# Editing an antibody against an OsmC family peroxiredoxin

The target was an OsmC family peroxiredoxin from Synechococcaceae, and the binder was an antibody Fv. All structures and binding effects described here were computed, not measured.

Target: MSERTFRFRLRSSHRPPERNTTDLVVEFLSDSGLWEPQQLSLTMPGFRIYLISLLLCQHFYLVANAREKAIPLQEVQADFNVTTSSDWIIASVEGNFGIRLDPGAAPSEDAIAYMQERMKLCPISRNLPETVAKSISLNNLG

Starting design: VH: EVKLQESGPSLVKPSQTLSLTCSVTGDSVTNIALSWIRQFPGNRLEYMGFVTSEIGPRYNPSLKSRISITRDTSKNQYYLDLNSVTTEDTAVYYCANLSLSYWGQGTTVTVSS VL: DIELTQSPATLSVTPGNSVSISCRASQSVSDEDGVNYLFWYQQKSHESPRLLIKYASTLVSGIPSRFSGSGSGTDFTLSINSVETEDLAVYFCQQDRSSPETFGGGTKLEIK

Predicted starting complex, target first:
């Protein structure tokens, strides 16, 4: 087995008028197959902090840009998958985000595309080497 | 390929409501996040407002009491209404997508007695 | 509102020479992570604006490589290397950092 996999999932809530992030939870899939809630601390493995910060960076850009364009974001869910070589070199980063808007609202494809483009601007994603396969998808949860 | 086309009256009298249409072809208006922009004589551009979902247009505060952006999905059109116009509202009016990466051709509106 | 001031108002240049157009913002159009929400547009006579540069320095697909952008914070530059006759236009900067979105006053490029 030459590849390592790190899996996270995220959920958050957003409420008018400001749509700030609340009820934010990040979970990591442990070696035992259990999803463990994460709390950032100075005693965590640095690589774990790095990967969580990458996920949170993408999430922040989603929320901030949705708010700037008055997209009535209610909920975010995400699956975040990172693979590395056996030498711990990041090979791929895949962020699969889902959003739910206020009842009666449906995001246009343009609004989805706008948020996806803005999420890629996050500085942690931009600082990944060009050799890293990067993807961010954004879907309407309905 | 999505195309945007503005239409409406070329002449409006002061104090009336300016009503413009942005017709969308190549996609549904429900898939388009739309912006309205105007360009005054002398080239100055002003971002008027946008719509990203059915619930919430956002308007430039300078226009908020006078502007309304709406749409009709059955006609595949967006609309701009600007109330109580003055000669200072004389401009070319454009519709564009949210990121301003594609624009309509623009329609010229003159406000004059 | 963030005010954008472009300079010069008019440029006249011989084809093949290079030009630079300045855009200065009244307050930073960068976020805390250094992303620049500054865009450049070209508008030819009787046409709608055309997006050239996104996020200060990212060239839009299909735009000739002689166009480039640079800058951060409050000071930005559009550069046209080896100007061609088809570049006759008015050029605008635009910010999308803070509502309302605003545009610079434009720079008219004349070709001699």
């Amino acid at each position: 087995m030459s590849e390592r996999t790190f899996r996270f999932r995220l959920r958050s809530s957003h409420r008018p008028p400001e749509r700030n992030t609340t009820d934010l939870v990040v979970e990591f899939l442990s070696d035992s197959g259990l999803w463990e809630p994460q709390q950032l601390s100075l005693t965590m493995p640095g690589f774990r902090i790095y990967l969580i910060s990458l996920l949170l960076c993408q999430h922040f850009y989603l929320v901030a840009n949705a708010r700037e364009k008055a997209i009535p974001l209610q909920e975010v869910q995400a699956d975040f998958n990172v693979t590395t070589s056996s030498d711990w070199i990041i090979a791929s980063v895949e962020g699969n985000f889902g959003i739910r808007l206020d009842p009666g609202a449906a995001p246009s494809e343009d609004a989805i595309a706008y948020m996806q483009e803005r999420m890629k601007l996050c500085p942690i994603s931009r600082n990944l080497p060009e050799t890293v396969a990067k993807s961010i998808s954004l879907n309407n949860l309905g | 390929e999505v195309k945007l086309q503005e239409s409406g009256p070329s002449l409006v009298k002061p104090s009336q409501t300016l009503s413009l249409t942005c017709s969308v072809t190549g996609d549904s208006v429900t898939n388009i996040a739309l912006s309205w922009i105007r360009q005054f004589p002398g080239n100055r551009l002003e971002y008027m407002g946008f719509v990203t979902s059915e619930i919430g247009p956002r308007y430039n505060p300078s226009l908020k009491s006078r502007i309304s952006i709406t749409r009709d999905t059955s006609k595949n059109q967006y609309y701009l209404d600007l109330n109580s116009v003055t000669t200072e509202d004389t401009a070319v009016y454009y519709c564009a997508n949210l990121s301003l990466s594609y624009w309509g051709q623009g329609t010229t509106v003159t406000v004059s007695s | 509102d963030i005010e954008l001031t472009q300079s010069p108002a008019t440029l006249s240049v011989t084809p093949g020479n290079s030009v630079s157009i300045s855009c200065r913002a009244s307050q930073s159009v960068s976020d805390e992570d250094g992303v620049n929400y500054l865009f450049w547009y070209q508008q030819k006579s009787h046409e709608s604006p055309r997006l050239l540069i996104k996020y200060a320095s990212t060239l839009v697909s299909g735009i000739p490589s002689r166009f480039s952008g640079s800058g951060s914070g409050t000071d930005f530059t559009l550069s046209i290397n080896s100007v061609e006759t088809e570049d006759l236009a008015v050029y605008f900067c635009q910010q999308d950092r803070s509502s309302p979105e605003t545009f610079g006053g434009g720079t008219k490029l004349e070709i001699k």

Heavy- and light-chain residues carry the prefixes H: and L:, and target residues carry none. Numbering runs sequentially along each chain, without an antibody numbering scheme.

The starting design sat on a largely helical surface. Its heavy chain met K69 to I71, E109, D110 and Y114. Its light chain covered Y61, L121 and P123, and formed salt bridges with K69, E117 and R118. Each round edited the working design, the best so far.

## Round 1: H:L98M and L:D33T

H:L98 in CDR-H3 packed against K69 and Y114, while L:D33 in CDR-L1 hydrogen-bonded to Y61 and touched P123. In this variant, the predicted hold on the target was weaker, so neither edit was kept.

Threonine preserved its position's contacts and added a backbone hydrogen bond to R126, and H:E54 reached A105 and A106. However, methionine lost K69 and H:R58 left A70. That lost packing may have outweighed the gains.

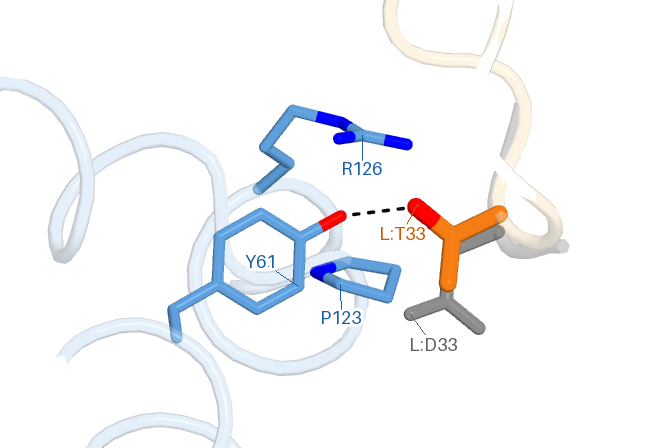
L:D33T beside Y61, P123 and R126, with the old side chain gray, the new one orange and target residues blue. Throughout, dashed lines are the polar contacts of just the one model drawn; only those that persist from model to model count as bonds in the text.

## Round 2: L:R97L

L:R97 in CDR-L3 only grazed E68. One would expect this variant to bind about as tightly as the working design, which stayed unchanged.

Leucine was equally peripheral, suggesting that the positive charge contributed little.

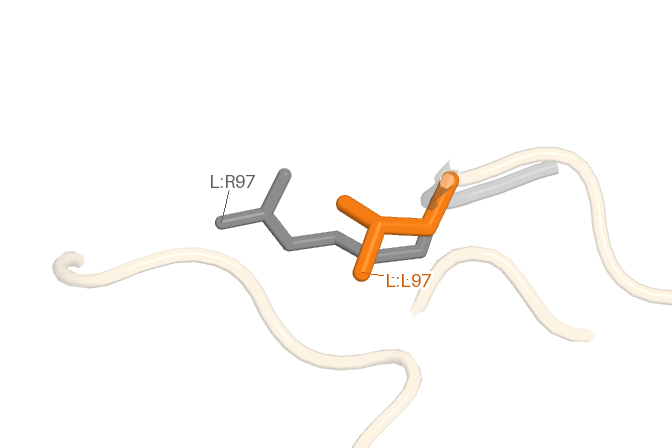
L:R97L, with no target residue near enough to draw.

## Round 3: H:I55R and L:D33N

H:I55 in CDR-H2 skimmed P103, G104 and A105, and L:D33 still contacted Y61 and P123. Together, the edits produced tighter predicted binding, and both entered the working design.

Arginine hydrogen-bonded to the P103 backbone and packed against A105, while asparagine retained the aspartate's contacts. A long hydrogen-bond donor suits a loop with exposed carbonyls, although neither edit was tested alone.

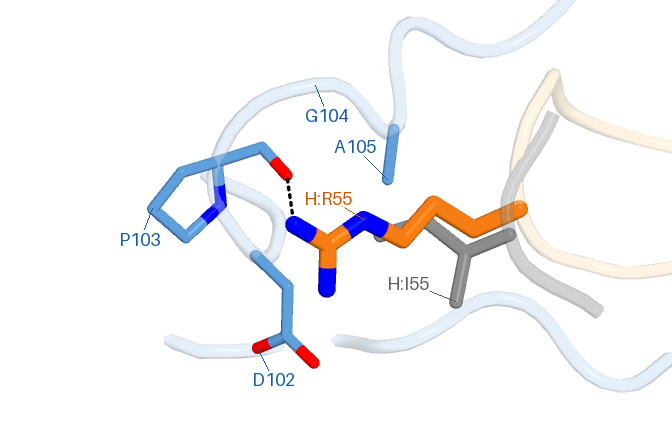
H:I55R beside D102, P103, G104 and A105.

## Round 4: L:R97L and L:S98F

Both original CDR-L3 residues lay at the fringe of E68. Following these edits, the modelled complex was far less stable, and both were dropped.

The new side chains stayed marginal. H:R58 gained a hydrogen bond to the E68 backbone, but backbone bonds from L:S99 to E68 and H:T52 to S108 disappeared. Since L:R97L alone was neutral, the bulky phenylalanine, alone or with leucine, may have distorted the loop.

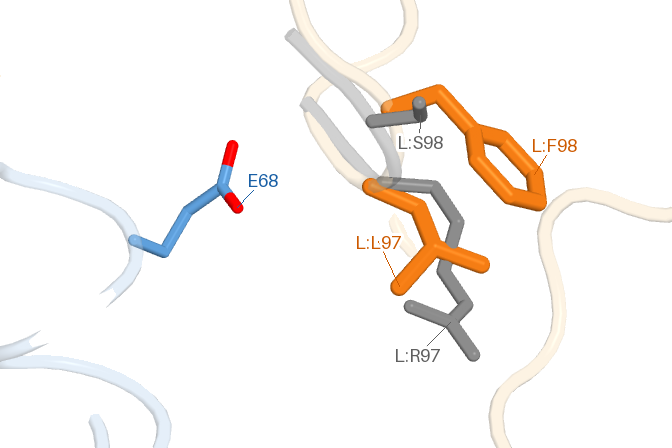
L:R97L and L:S98F beside E68.

## Round 5: H:S53I and H:N97R

H:S53 in CDR-H2 rested against A105, and H:N97 in CDR-H3 scarcely reached D110. With these edits, the computed interaction was reinforced, and both were carried forward.

Isoleucine packed against P72, and arginine formed a salt bridge with D110. Hydrophobic packing and charge pairing could each have helped, but their shares were not separated.

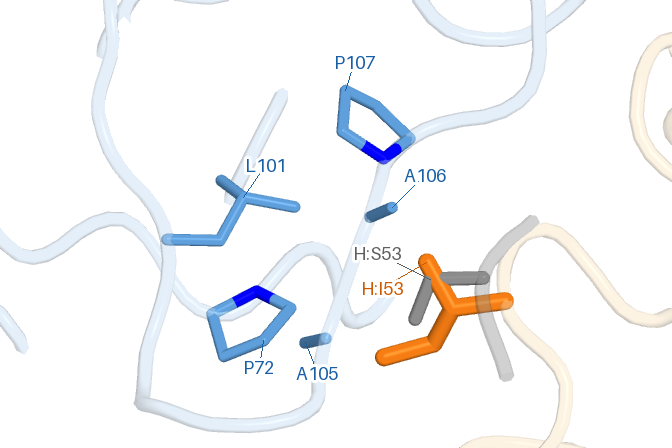
H:S53I among P72, L101, A105, A106 and P107.

## Round 6: H:L98I

H:L98 lay against K69 and Y114. In the H:L98I variant, the predicted hold was essentially unchanged, and leucine stayed.

Isoleucine kept K69 but lost Y114. Methionine had done the reverse in a weaker variant, hinting that the K69 packing mattered more, though that round included another edit.

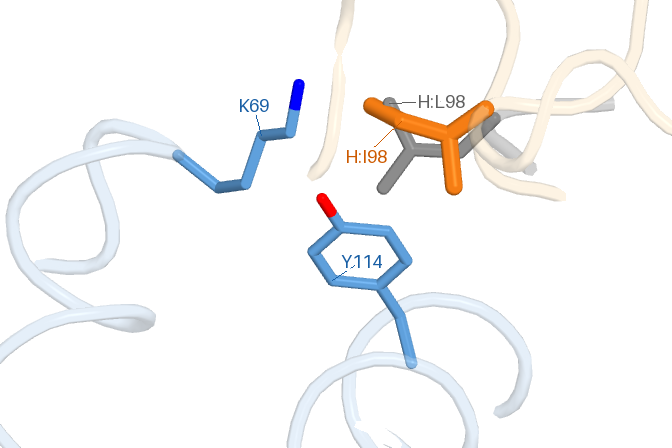
H:L98I beside K69 and Y114.

## Round 7: H:R97K

H:R97 formed a salt bridge with D110. The lysine variant would be expected to bind more weakly than the working design, so arginine remained.

The salt bridge survived, but backbone hydrogen bonds from H:N31 to E109 and H:T52 to S108 did not. Charge alone seemed insufficient: arginine's broad guanidinium group may have positioned this part of the target better.

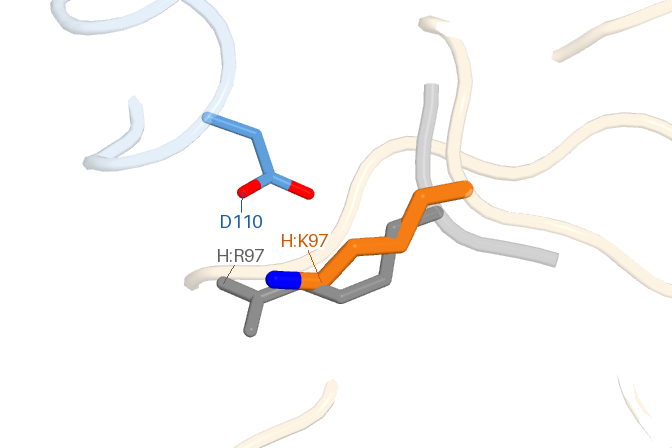
H:R97K beside D110.

## Round 8: H:T30S

H:T30 in CDR-H1 brushed S108 and E109. The edit produced roughly equivalent predicted binding and was not adopted.

Serine grazed only S108, so threonine's extra methyl group apparently did little.

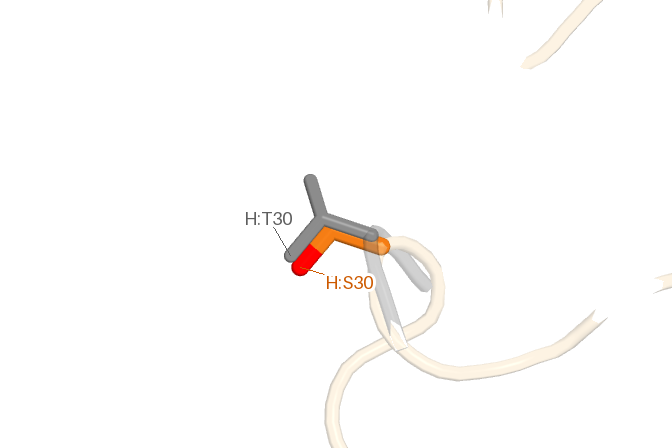
H:T30S, with no target residue within drawing range.

## Round 9: H:T52A and L:S99L

H:T52 in CDR-H2 hydrogen-bonded to the K69 backbone, packed against I71 and bonded to S108 through its own backbone. L:S99 in CDR-L3 held E68 through side-chain and backbone hydrogen bonds. After these edits, the complex was predicted to be less stable, and both were discarded.

Alanine retained only the S108 bond, and leucine hardly met E68. Each edit removed a bonding hydroxyl, so either could have been responsible.

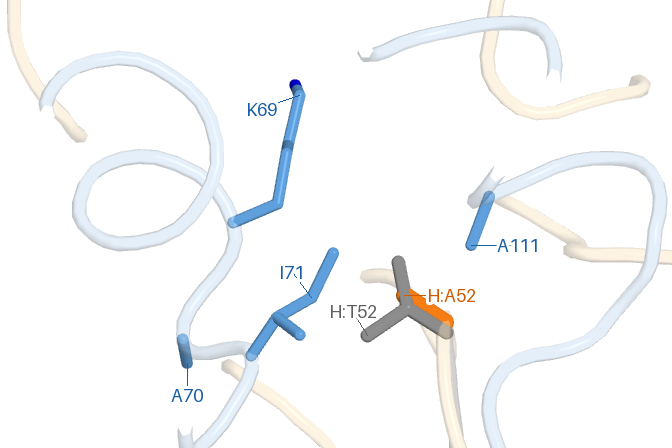
H:T52A among K69, A70, I71 and A111.

## Round 10: H:A33N and H:R58Y

H:A33 in CDR-H1 packed against D110 and bonded to it through its backbone, while H:R58 in CDR-H2 touched A70. These edits severely undermined the modelled interaction and were left behind.

Asparagine kept the backbone bond and added a hydrogen bond to S108, but tyrosine found no lasting partner. H:I53 and H:E54 gained packing, whereas H:T52 lost its hold on K69, I71 and S108. Crowding at H:33 or the loss of arginine may have shifted CDR-H2.

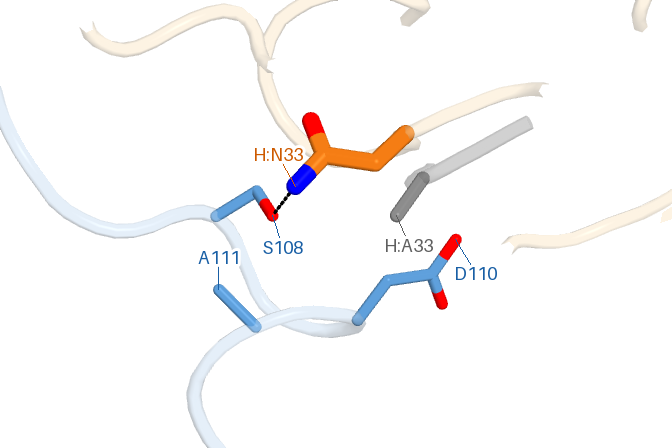
H:A33N beside S108, D110 and A111.

## Round 11: L:F39M and L:D96Y

L:F39 in CDR-L1 lightly touched R118, and L:D96 in CDR-L3 formed salt bridges with K69 and R118. This variant's predicted hold was far weaker, and neither edit was kept.

No reliable pose emerged, leaving the new contacts unknown. Replacing an acid between positive charges with a bulky neutral ring was a plausible cause, but methionine may also have contributed.

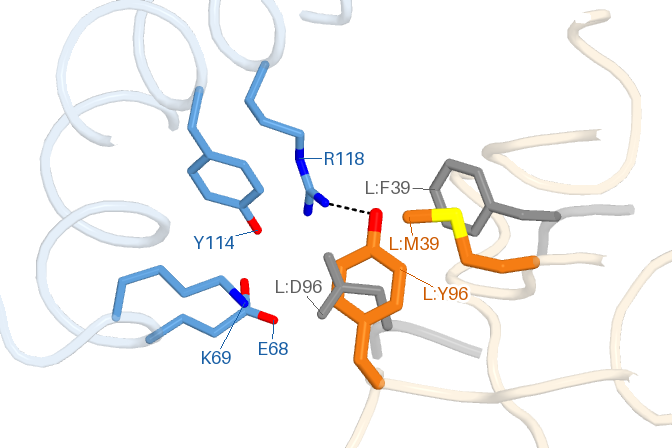
L:D96Y and L:F39M with E68, K69, Y114 and R118.

## Round 12: H:A33S and L:Y55F

H:A33 sat against D110. L:Y55 in CDR-L2 hydrogen-bonded to R118 and packed against R118 and L121. One would expect this variant to bind far more weakly, and the working design stood.

The pose was too uncertain to assign contacts. Phenylalanine lacks tyrosine's bonding hydroxyl, and serine adds bulk and polarity beside D110; either might have mattered.

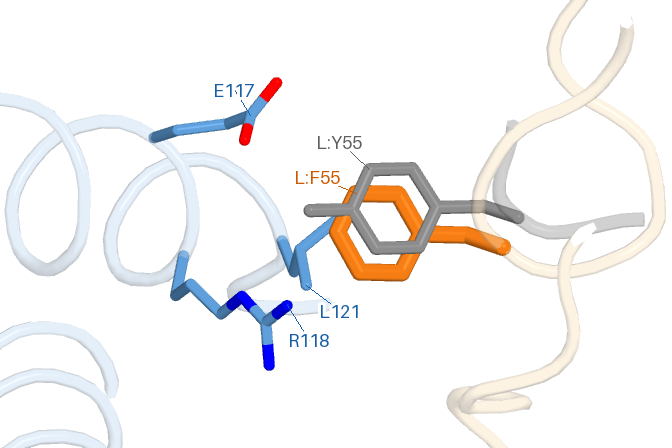
L:Y55F beside E117, R118 and L121.

## Round 13: H:P57K

H:P57 in CDR-H2 had no persistent target contact. The edit produced tighter predicted binding and joined the working design.

Lysine only grazed A70, which hardly explains the gain. H:T52 added packing against K69 and H:I53 against P107, although L:S99 lost its side-chain bond to E68. Removing proline's backbone constraint may have let CDR-H2 settle more closely.

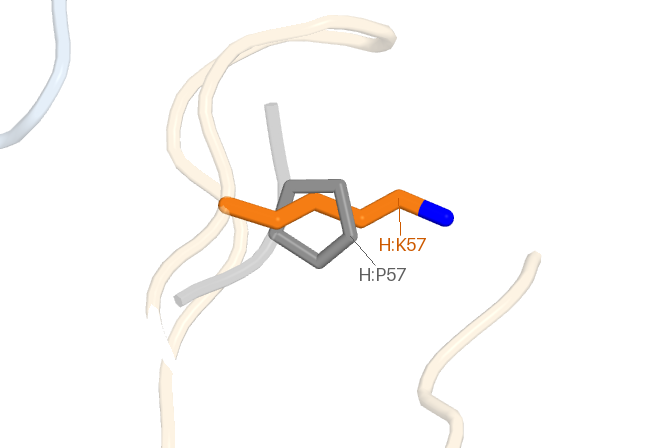
H:P57K, with no target residue close enough to appear.

## Round 14: H:D27G and L:Y37D

H:D27 in CDR-H1 lay near the similarly charged E109, and L:Y37 in CDR-L1 packed against R118. Following these edits, the computed complex was much less stable, and both were dropped.

Glycine removed the like-charge pairing, aspartate formed a salt bridge with R118, and L:Y55 gained packing against E117. Yet R118 lost its hydrogen bond with L:Y55 and its salt bridge with L:D96. The new acid may have drawn R118 from its partners, though glycine could also have loosened CDR-H1.

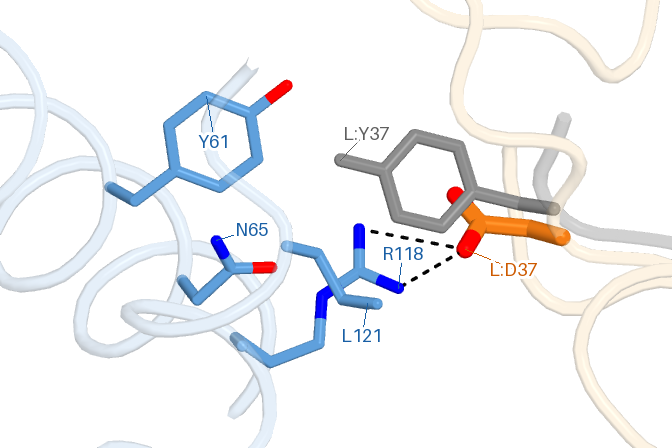
L:Y37D among Y61, N65, R118 and L121.

## The final design

The best design came from round 13 and carried H:S53I, H:I55R, H:P57K, H:N97R and L:D33N. It was predicted to bind far better than the start, with a confidently modelled interface.

Final design: VH: EVKLQESGPSLVKPSQTLSLTCSVTGDSVTNIALSWIRQFPGNRLEYMGFVTIERGKRYNPSLKSRISITRDTSKNQYYLDLNSVTTEDTAVYYCARLSLSYWGQGTTVTVSS VL: DIELTQSPATLSVTPGNSVSISCRASQSVSDENGVNYLFWYQQKSHESPRLLIKYASTLVSGIPSRFSGSGSGTDFTLSINSVETEDLAVYFCQQDRSSPETFGGGTKLEIK

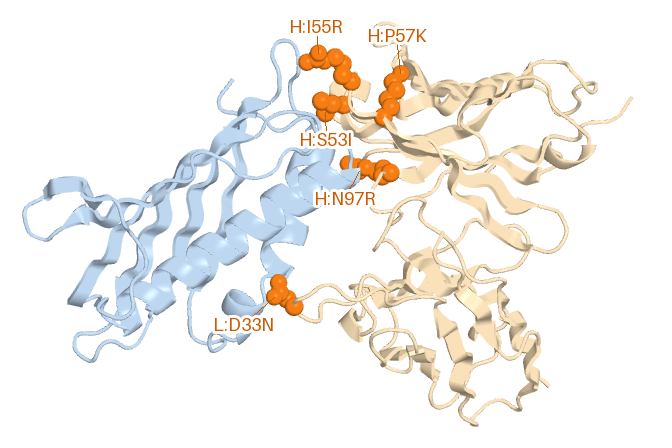
The final complex, with the target pale blue, the binder pale orange and the changed side chains as orange spheres.

## What this target wants from a binder

The predictions favored designs that matched the target's charges while preserving nearby hydrogen bonds. At D110, that meant arginine rather than lysine at H:97, with a small alanine at H:33. K69 and R118 were met by acids at L:96 and L:101, supported by tyrosines at L:37 and L:55 around R118 and leucine or isoleucine at H:98 against K69. Y61 took hydrogen bonds from L:D31 and L:N33.

In CDR-H2, the favored combination was threonine at H:52, hydrophobic isoleucine at H:53 against P72 and P107, arginine at H:55 reaching the P103 backbone, lysine instead of proline at H:57, and arginine at H:58. Several of these preferences rest on paired edits.

The peripheral edits at H:30 and L:97 offered little. The predictions argued against variants that put bulky residues at L:96, L:98 or L:99, stripped out bonding hydroxyls, or gained a salt bridge at the expense of R118's existing partners.